# Designing a minibinder against an HPt domain-containing protein

The target is an HPt domain-containing protein from Rhizobiales bacterium UBA3134.

Target sequence: MEYSMIELDVLDRNTFGDRQLRDEVLGLFRQQSLELMARLEATTSATDWKISAHKLKGSALGIGAQTVAQLAAQVEQAFFSDNLSSRDAALAPLRRAVEATNREISGLLA

Starting binder sequence: GTIERIERHIELVDRLLAIVGDNPDVAIDVAYLRVGRREYLKALELEPEARRRRFEELKSQFLDIVEGVADMFPDNPEINEIRAEVAG

Predicted starting complex, target first:
Amino acid sequence: MEYSMIELDVLDRNTFGDRQLRDEVLGLFRQQSLELMARLEATTSATDWKISAHKLKGSALGIGAQTVAQLAAQVEQAFFSDNLSSRDAALAPLRRAVEATNREISGLLA
Amino acid sequence: GTIERIERHIELVDRLLAIVGDNPDVAIDVAYLRVGRREYLKALELEPEARRRRFEELKSQFLDIVEGVADMFPDNPEINEIRAEVAG
Repeated sequence: MEYSMIELDVLDRNTFGDRQLRDEVLGLFRQQSLELMARLEATTSATDWKISAHKLKGSALGIGAQTVAQLAAQVEQAFFSDNLSSRDAALAPLRRAVEATNREISGLLA
Repeated sequence: GTIERIERHIELVDRLLAIVGDNPDVAIDVAYLRVGRREYLKALELEPEARRRRFEELKSQFLDIVEGVADMFPDNPEINEIRAEVAG
């Protein structure tokens, strides 16, 4: 039951220690992160790539998900590739971090 | 004084919510804005010294939220005006 993907002290500070707010924003992040990952994997636009990565970074910072924020920042700075294999390789670490974070969120919300 | 500053910040939260309150791209920020508004209202009930300290805490958090929203809508002049006023 160790929650290593989310810095709980940051989350508690951002949510004013309000459990209802904490649960609300964690649920929003779980939904939003999956939508943004799907956009990153499907987009044909360098602009959409950069915007989607930027949004994911901001959302991750908002809940204290530091690894997701760092990896999303790296994706934001990366050059967009229309080669699907190169894109999948570039996104793999971020995808894994989002998955791990969302597993912790599911545990927090249980 | 601090009461007037809190009341102004509640107004700024309401203005920001009117612009982005239904926008899913900033739903986490919107949730934080709604609770922050409630916390500002609670702060008005505090003794003067406690109210001043609480206001500074809440202002710092509100500024962080506004910076994040402004970054998502860099071409919106009303959002940028709100950010500048909270920062001042």

Every structure and binding outcome described here is a computational prediction, with no measurement behind it.

## Design 1: Gly36Leu

The starting binder is the first template, meaning the best design so far. Its Gly36, in helix 2, has no stable contact with the target. It seems from the predictions that Gly36Leu is favorable to binding, and it joins the template.

Leu36 rests against the target's Phe16, and the binder's Ser60 gains a hydrogen bond to the target's Arg13. Leucine probably helps by covering an aromatic ring that glycine cannot reach.

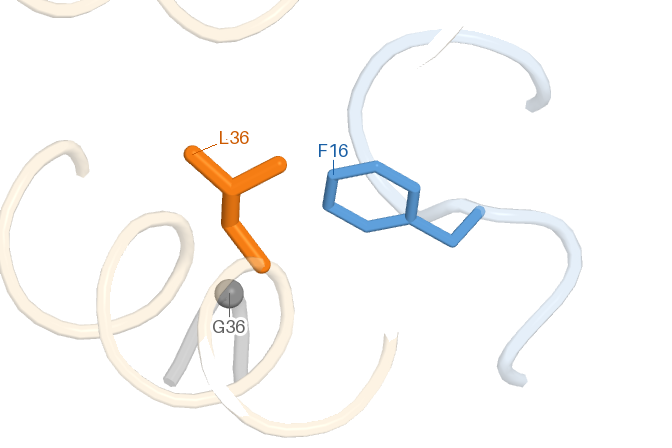
Gly36Leu beside the target's Phe16, with the old residue gray, the new one orange and the target's residues blue. The close-ups each come from a single predicted structure, whose polar contacts are dashed; only those that persist from model to model count as bonds in the text.

## Design 2: Tyr32Met

The binder's Tyr32, in helix 2, touches the target's Asn14, Thr15, Leu21, Val25 and Gly62, and hydrogen-bonds to the Gly62 backbone. Relative to the template, Tyr32Met makes a far better predicted binder and is carried forward.

Met32 keeps only the contact with Asn14, so the contacts do not explain the gain. Perhaps a slender, flexible, nonpolar chain fits here more comfortably than a rigid ring.

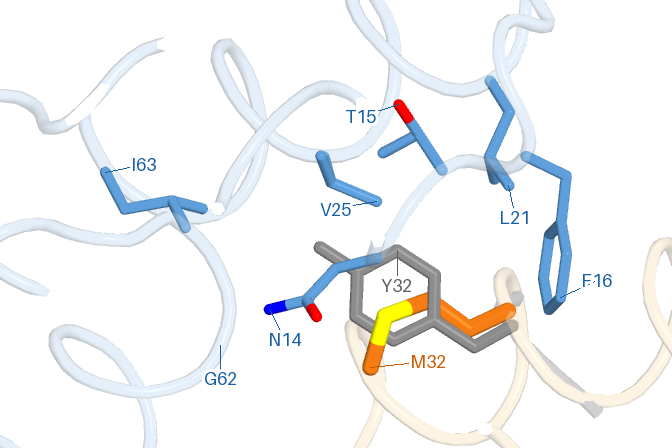
Tyr32Met with the target's Asn14, Thr15, Leu21, Val25 and Gly62.

## Design 3: Glu39Asp + Asp71Gln

In the binder, Glu39 of helix 2 lies against the target's Phe16, while Asp71 of helix 3 hydrogen-bonds to the target's His54 through both backbone and side chain. Our calculations indicate that the pair strongly disfavors complex formation, so the template stays.

The shorter Asp39 only grazes Phe16, and Gln71 retains just the backbone bond. Either loss could be responsible.

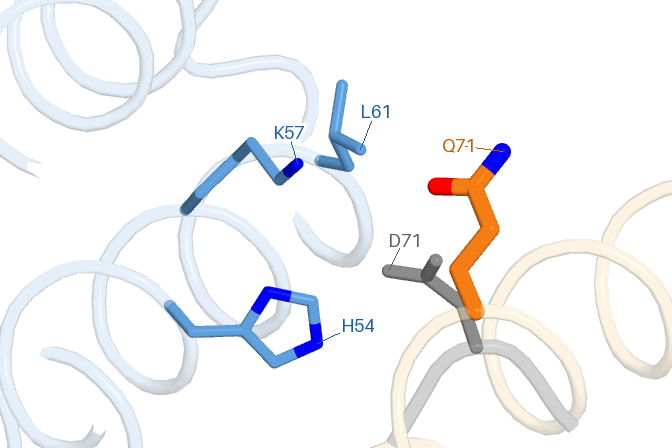
Asp71Gln near the target's His54, Lys57 and Leu61.

## Design 4: Met32Gln + Val35Arg

On binder helix 2, Met32 touches the target's Asn14, and Val35 sits against the target's Phe16 and Leu21. For this double variant, predicted affinity falls, and neither mutation is kept.

Gln32 hydrogen-bonds to the backbones of Asn14 and Gly62. Arg35 keeps valine's contacts and forms a salt bridge with the target's Asp18, but the binder's Arg38 loses its own bridge to that residue. The new polar contacts may not repay the cost of moving polar groups out of water.

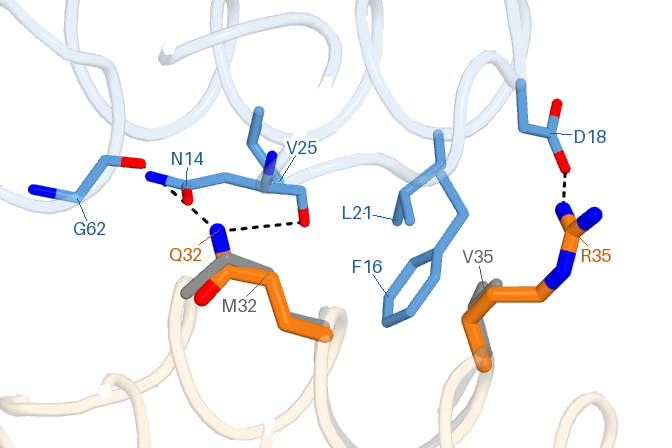
Met32Gln + Val35Arg with the target's Asn14, Phe16, Asp18, Leu21 and Gly62.

## Design 5: Met32Leu

Leucine now replaces the binder's Met32, which touches the target's Asn14. Met32Leu is worth a look because it is predicted to impair binding despite being a conservative swap. The template keeps methionine.

Leu32 meets the target's Thr15 and Leu21 instead of Asn14. Being hydrophobic is apparently not enough, and methionine's unbranched shape may matter.

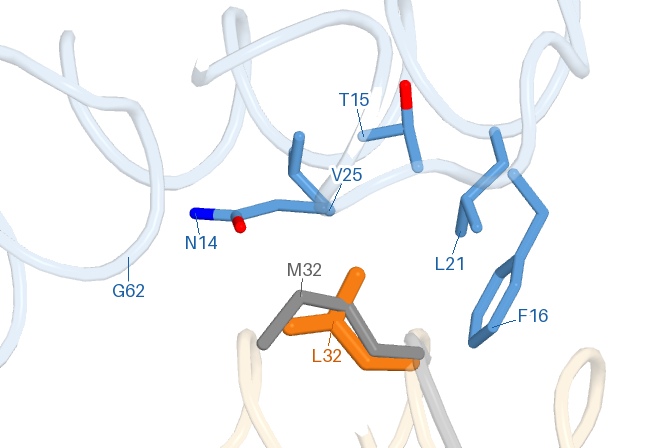
Met32Leu with the target's Asn14, Thr15 and Leu21.

## Design 6: Met32Tyr + Arg38Asn

Two helix 2 residues of the binder change: Met32, against the target's Asn14, and Arg38, salt-bridged to the target's Asp18. The modelled grip loosens greatly, and both mutations are dropped.

Tyr32 recovers its original contacts, Asn38 makes no lasting ones, and the binder's Asp71 loses its side-chain bond to the target's His54. Design 2 shows that tyrosine alone is costly, so the contribution of the lost salt bridge is unclear.

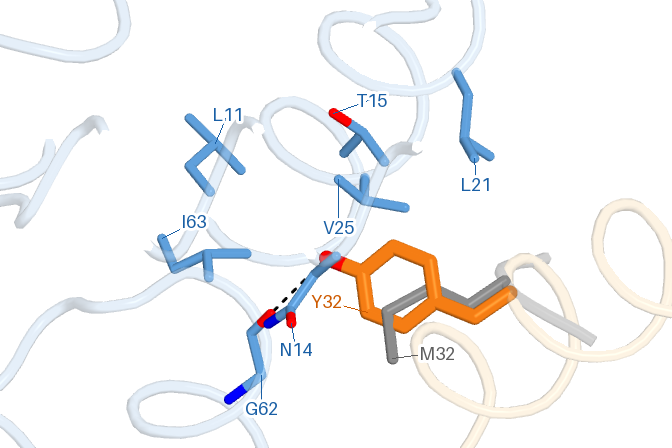
Met32Tyr with the target's Asn14, Thr15, Leu21, Val25 and Gly62.

## Design 7: Ala27Gln + Arg34Leu

On binder helix 2, Ala27 touches the target's Leu28, while Arg34 has no regular partner on the target. This pair appears unfavorable to predicted binding and is set aside.

Gln27 still touches Leu28 and adds a hydrogen bond to the target's Gln32, and Leu34 stays clear of the target. These contacts do not account for the decline, which cannot be assigned to either mutation.

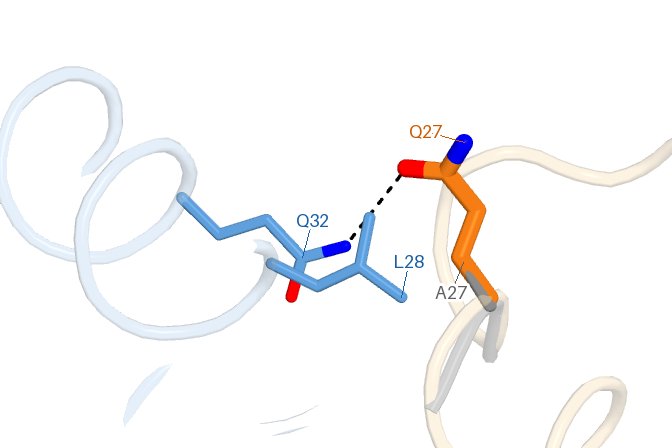
Ala27Gln beside the target's Leu28 and Gln32.

## Design 8: Asp64Leu

Asp64, in binder helix 3, forms a salt bridge with the target's Arg13. Relative to the template, Asp64Leu gives a roughly equivalent predicted binder and is not adopted.

Leu64 makes no stable contact, and the binder's Gln61 loses its hydrogen bond to the Arg13 backbone. The bridge may be worth little because water solvates both charges well when they are apart.

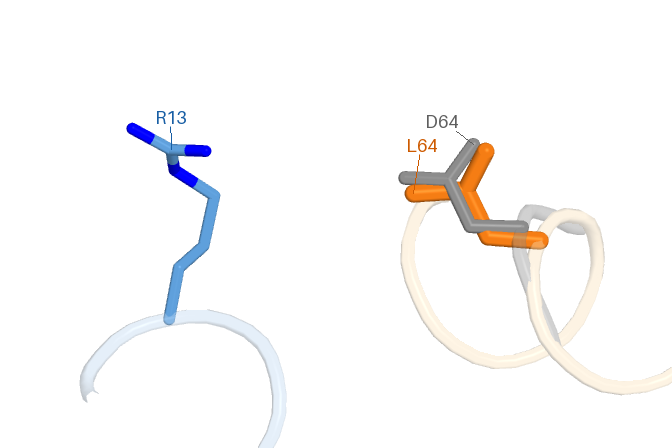
Asp64Leu near the target's Arg13.

## Design 9: Gln61Leu

The binder's Gln61, in helix 3, lies against the target's Arg13 and Phe16 and hydrogen-bonds to the Arg13 backbone. The calculations indicate that Gln61Leu disfavors complex formation, so glutamine stays.

Leu61 touches both residues but cannot make the bond. That is a tempting explanation, yet design 8 loses the same bond without a clear penalty. Glutamine's shape or general polarity may also count.

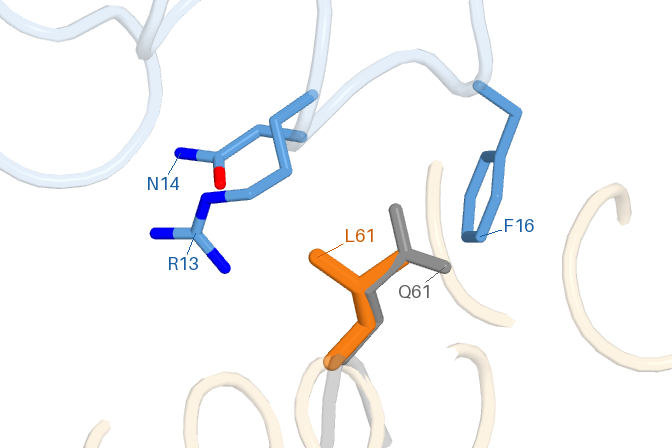
Gln61Leu with the target's Arg13, Asn14 and Phe16.

## Design 10: Leu36Glu + Asp71Asn

The binder's Leu36 rests on the target's Phe16, and its Asp71 hydrogen-bonds twice to the target's His54. For this variant, predicted affinity falls steeply, and the template is unchanged.

Glu36 still reaches Phe16 but brings a charge to a nonpolar ring. Asn71, like Gln71 earlier, keeps only the backbone bond. Both results fit a preference for aspartate at 71, though neither isolates it.

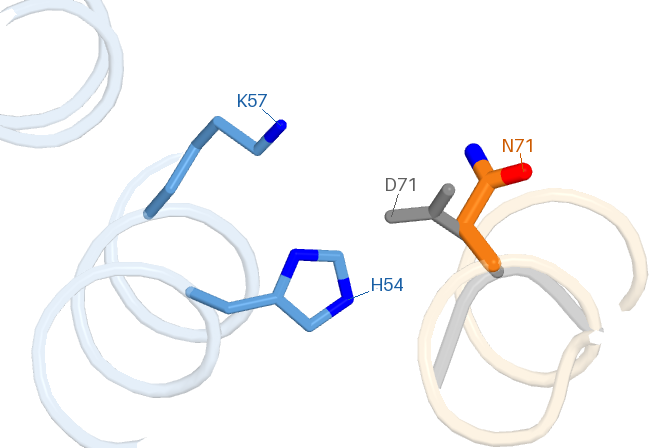
Asp71Asn near the target's His54 and Lys57.

## Design 11: Asp25Lys

Asp25, in the binder loop before helix 2, lies against the target's Lys55 and forms a salt bridge with it. Reversing this charge severely impairs predicted binding, and Asp25Lys is discarded.

Lys25 still touches Lys55, but the bridge is gone, as is the backbone bond from the binder's Asp71 to the target's His54. Replacing attraction with repulsion probably unsettles this end of the interface.

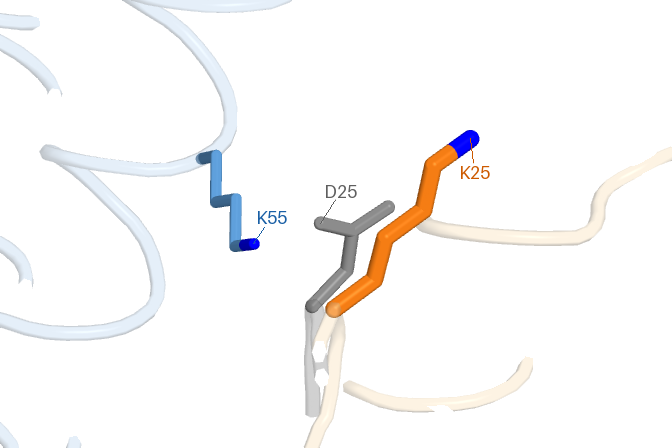
Asp25Lys beside the target's Lys55.

## Design 12: Ile28Lys

The binder is altered at Ile28 of helix 2, which nestles among the target's Val25, Leu28, Phe29 and Ser59. With lysine there, its predicted grip is much looser, so isoleucine remains.

Lys28 loses Phe29, and two backbone hydrogen bonds disappear: binder Pro24 to target Gln32, and binder Asp71 to target His54. This largely hydrophobic pocket probably cannot accommodate a charge.

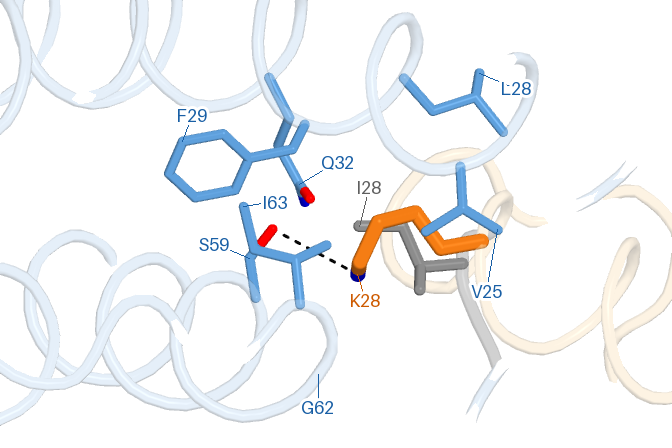
Ile28Lys among the target's Val25, Leu28, Phe29 and Ser59.

## Design 13: Pro24Leu

The binder's loop residue Pro24 hydrogen-bonds through its backbone to the target's Gln32. Pro24Leu seems inconsequential for predicted binding and is not carried forward.

Leu24 makes the same bond, which presumably depends little on the side chain attached.

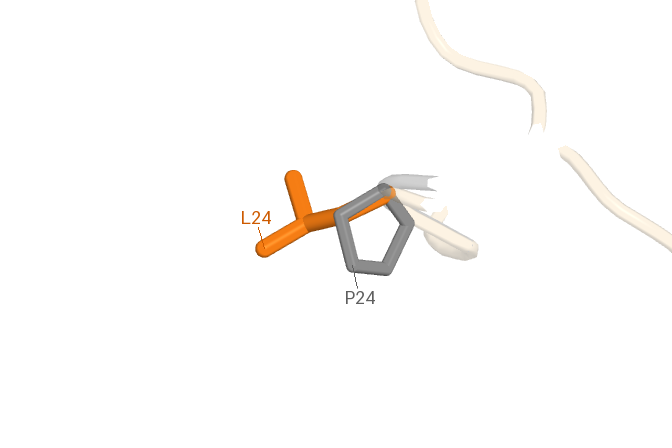
Pro24Leu, with no target residue close enough to be drawn.

## Design 14: Asp29Arg + Phe73Leu

Neither Asp29, in binder helix 2, nor Phe73, in a binder loop, has a persistent target contact. Relative to the template, the two mutations make a better predicted binder, and both are carried forward.

Arg29 hydrogen-bonds to the backbone of the target's Gly58, while Leu73 remains out of contact. The binder's Met32 now also touches the target's Gly62, and its Met72 touches Gly58. Arginine's reach may help draw the surfaces together, but an indirect effect of Leu73 is also possible.

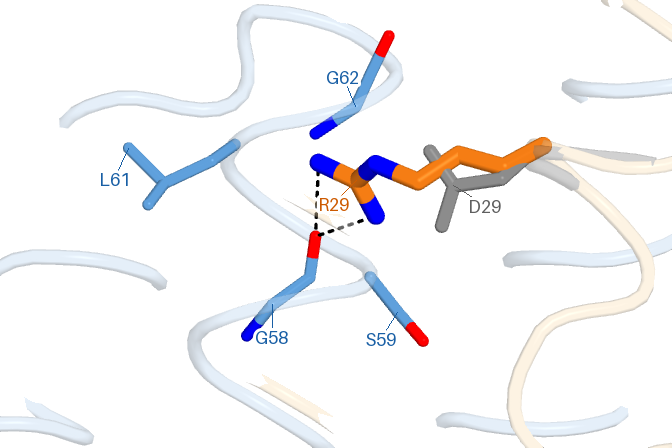
Asp29Arg near the target's Gly58, Ser59, Leu61 and Gly62.

## Design 15: Ala31Ser

Ala31, in binder helix 2, just brushes the target's Leu21, Glu24 and Val25. Our calculations find Ala31Ser about neutral toward complex formation, and the template keeps alanine.

Ser31 hydrogen-bonds to Glu24. The new bond may merely replace ones that both groups otherwise make with water.

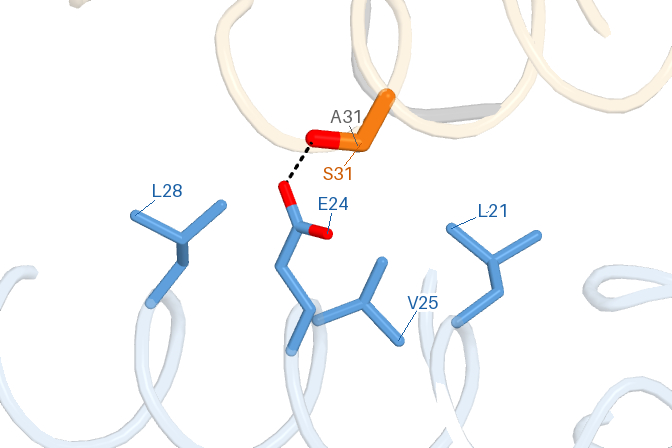
Ala31Ser with the target's Leu21, Glu24 and Val25.

## Design 16: Val35Ile + Leu36Phe

The binder's Val35 and Leu36 both touch the target's Phe16, and Val35 also meets the target's Leu21. For this bulkier variant, predicted affinity drops sharply, and the pair is rejected.

Phe36 touches Phe16, but Ile35 keeps only Leu21. Although binder Ile28 gains target Ile63, the binder's Ala27, Met32 and Leu58 lose the target's Leu28, Gly62 and Phe16, respectively. Such scattered changes suggest that the combined bulk shifts how the binder sits.

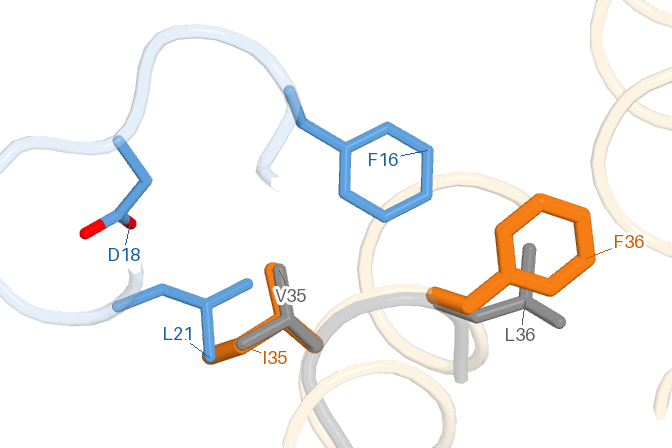
Val35Ile + Leu36Phe with the target's Phe16, Asp18 and Leu21.

## Design 17: Ser60Glu

Ser60, in binder helix 3, hydrogen-bonds to the target's Arg13. Ser60Glu is instructive because it hardly moves predicted binding, despite offering a complementary charge. Serine stays.

Glu60 only skims Arg13, without a salt bridge, and the binder's Gln61 no longer rests against that arginine. These contacts appear to contribute little.

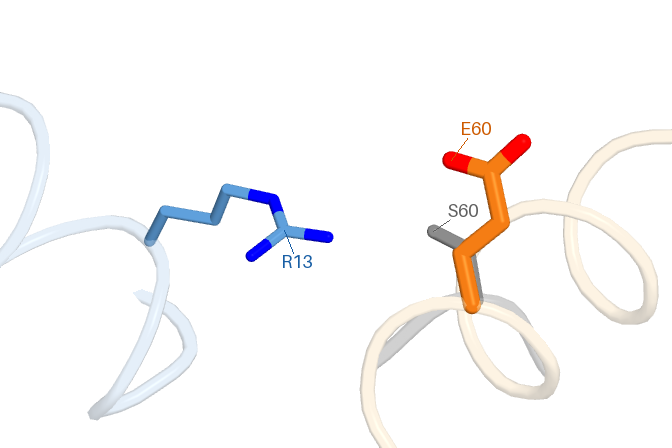
Ser60Glu near the target's Arg13.

## Design 18: Ser60Met

The binder's Ser60, hydrogen-bonded to the target's Arg13, now becomes methionine. The modelled grip stays about as it was, and so does the template.

Met60 has no lasting target contact, and binder Gln61 again stops resting against Arg13. Two very different replacements thus suggest that serine's bond is dispensable.

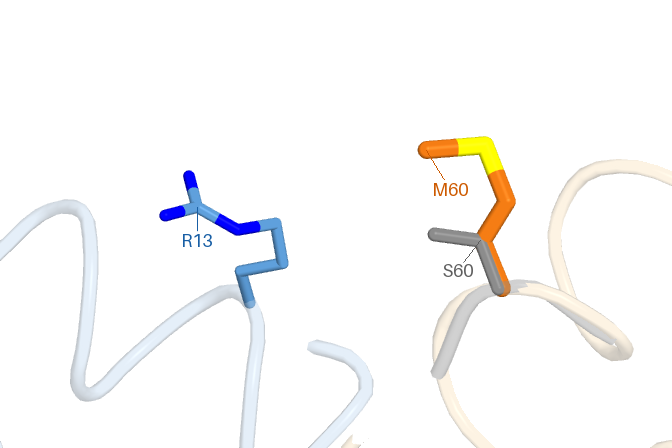
Ser60Met near the target's Arg13.

## Design 19: Glu39Arg

Glu39, in binder helix 2, lies against the target's Phe16. It seems that Glu39Arg makes little difference to predicted binding, and it is not adopted.

Arg39 preserves the contact and adds a hydrogen bond to the Phe16 backbone. Since glutamate and arginine both reach the ring while aspartate scarcely does, length may matter more here than charge.

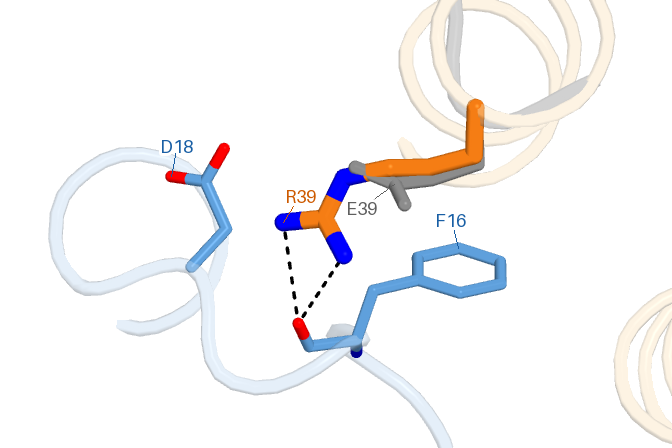
Glu39Arg beside the target's Phe16 and Asp18.

## The best design

Design 14 is the best overall, carrying Asp29Arg + Tyr32Met + Gly36Leu + Phe73Leu. It is predicted to bind far better than the starting binder, and its interface is modelled with confidence.

Its sequence: GTIERIERHIELVDRLLAIVGDNPDVAIRVAMLRVLRREYLKALELEPEARRRRFEELKSQFLDIVEGVADMLPDNPEINEIRAEVAG

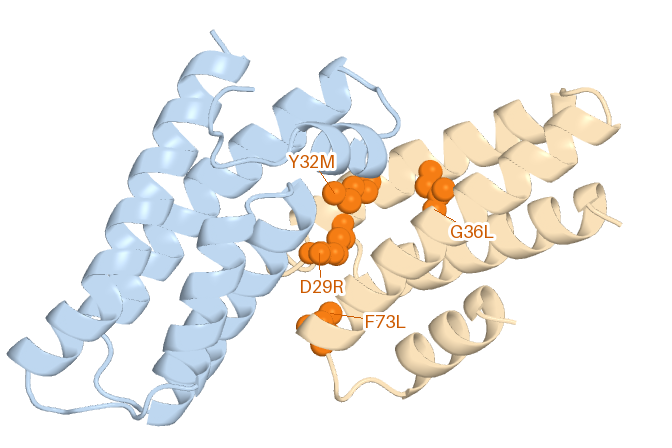
The final complex, with the target pale blue, the binder pale orange and side chains that differ from the start as orange spheres.

## What this target wants from a binder

The predictions favor well-fitted nonpolar side chains along binder helix 2. Ile28 fills the pocket formed by the target's Val25, Leu28, Phe29 and Ser59. At binder position 32, against the target's Asn14 and Gly62, methionine is preferred to tyrosine or leucine. The binder's Val35 and Leu36 cover the target's Phe16, alongside Leu58 and a long side chain at 39.

Among the binder's polar residues, the predictions support Asp25 opposite the target's Lys55 and Gln61 beside its Arg13 and Phe16. Asp71 at the target's His54, Arg38 at its Asp18, and Arg29 at its Gly58 (together with Leu73) are also sensible to keep, though each is tested only alongside another mutation. Binder positions 24, 31, 60 and 64 tolerate the replacements tried.

The predictions argue against positive charge at binder positions 25 and 28, and against enlarging 35 and 36 together. They also caution against collecting contacts for their own sake, since an added hydrogen bond often brings no gain and the largest single improvement comes from a side chain that touches less of the target.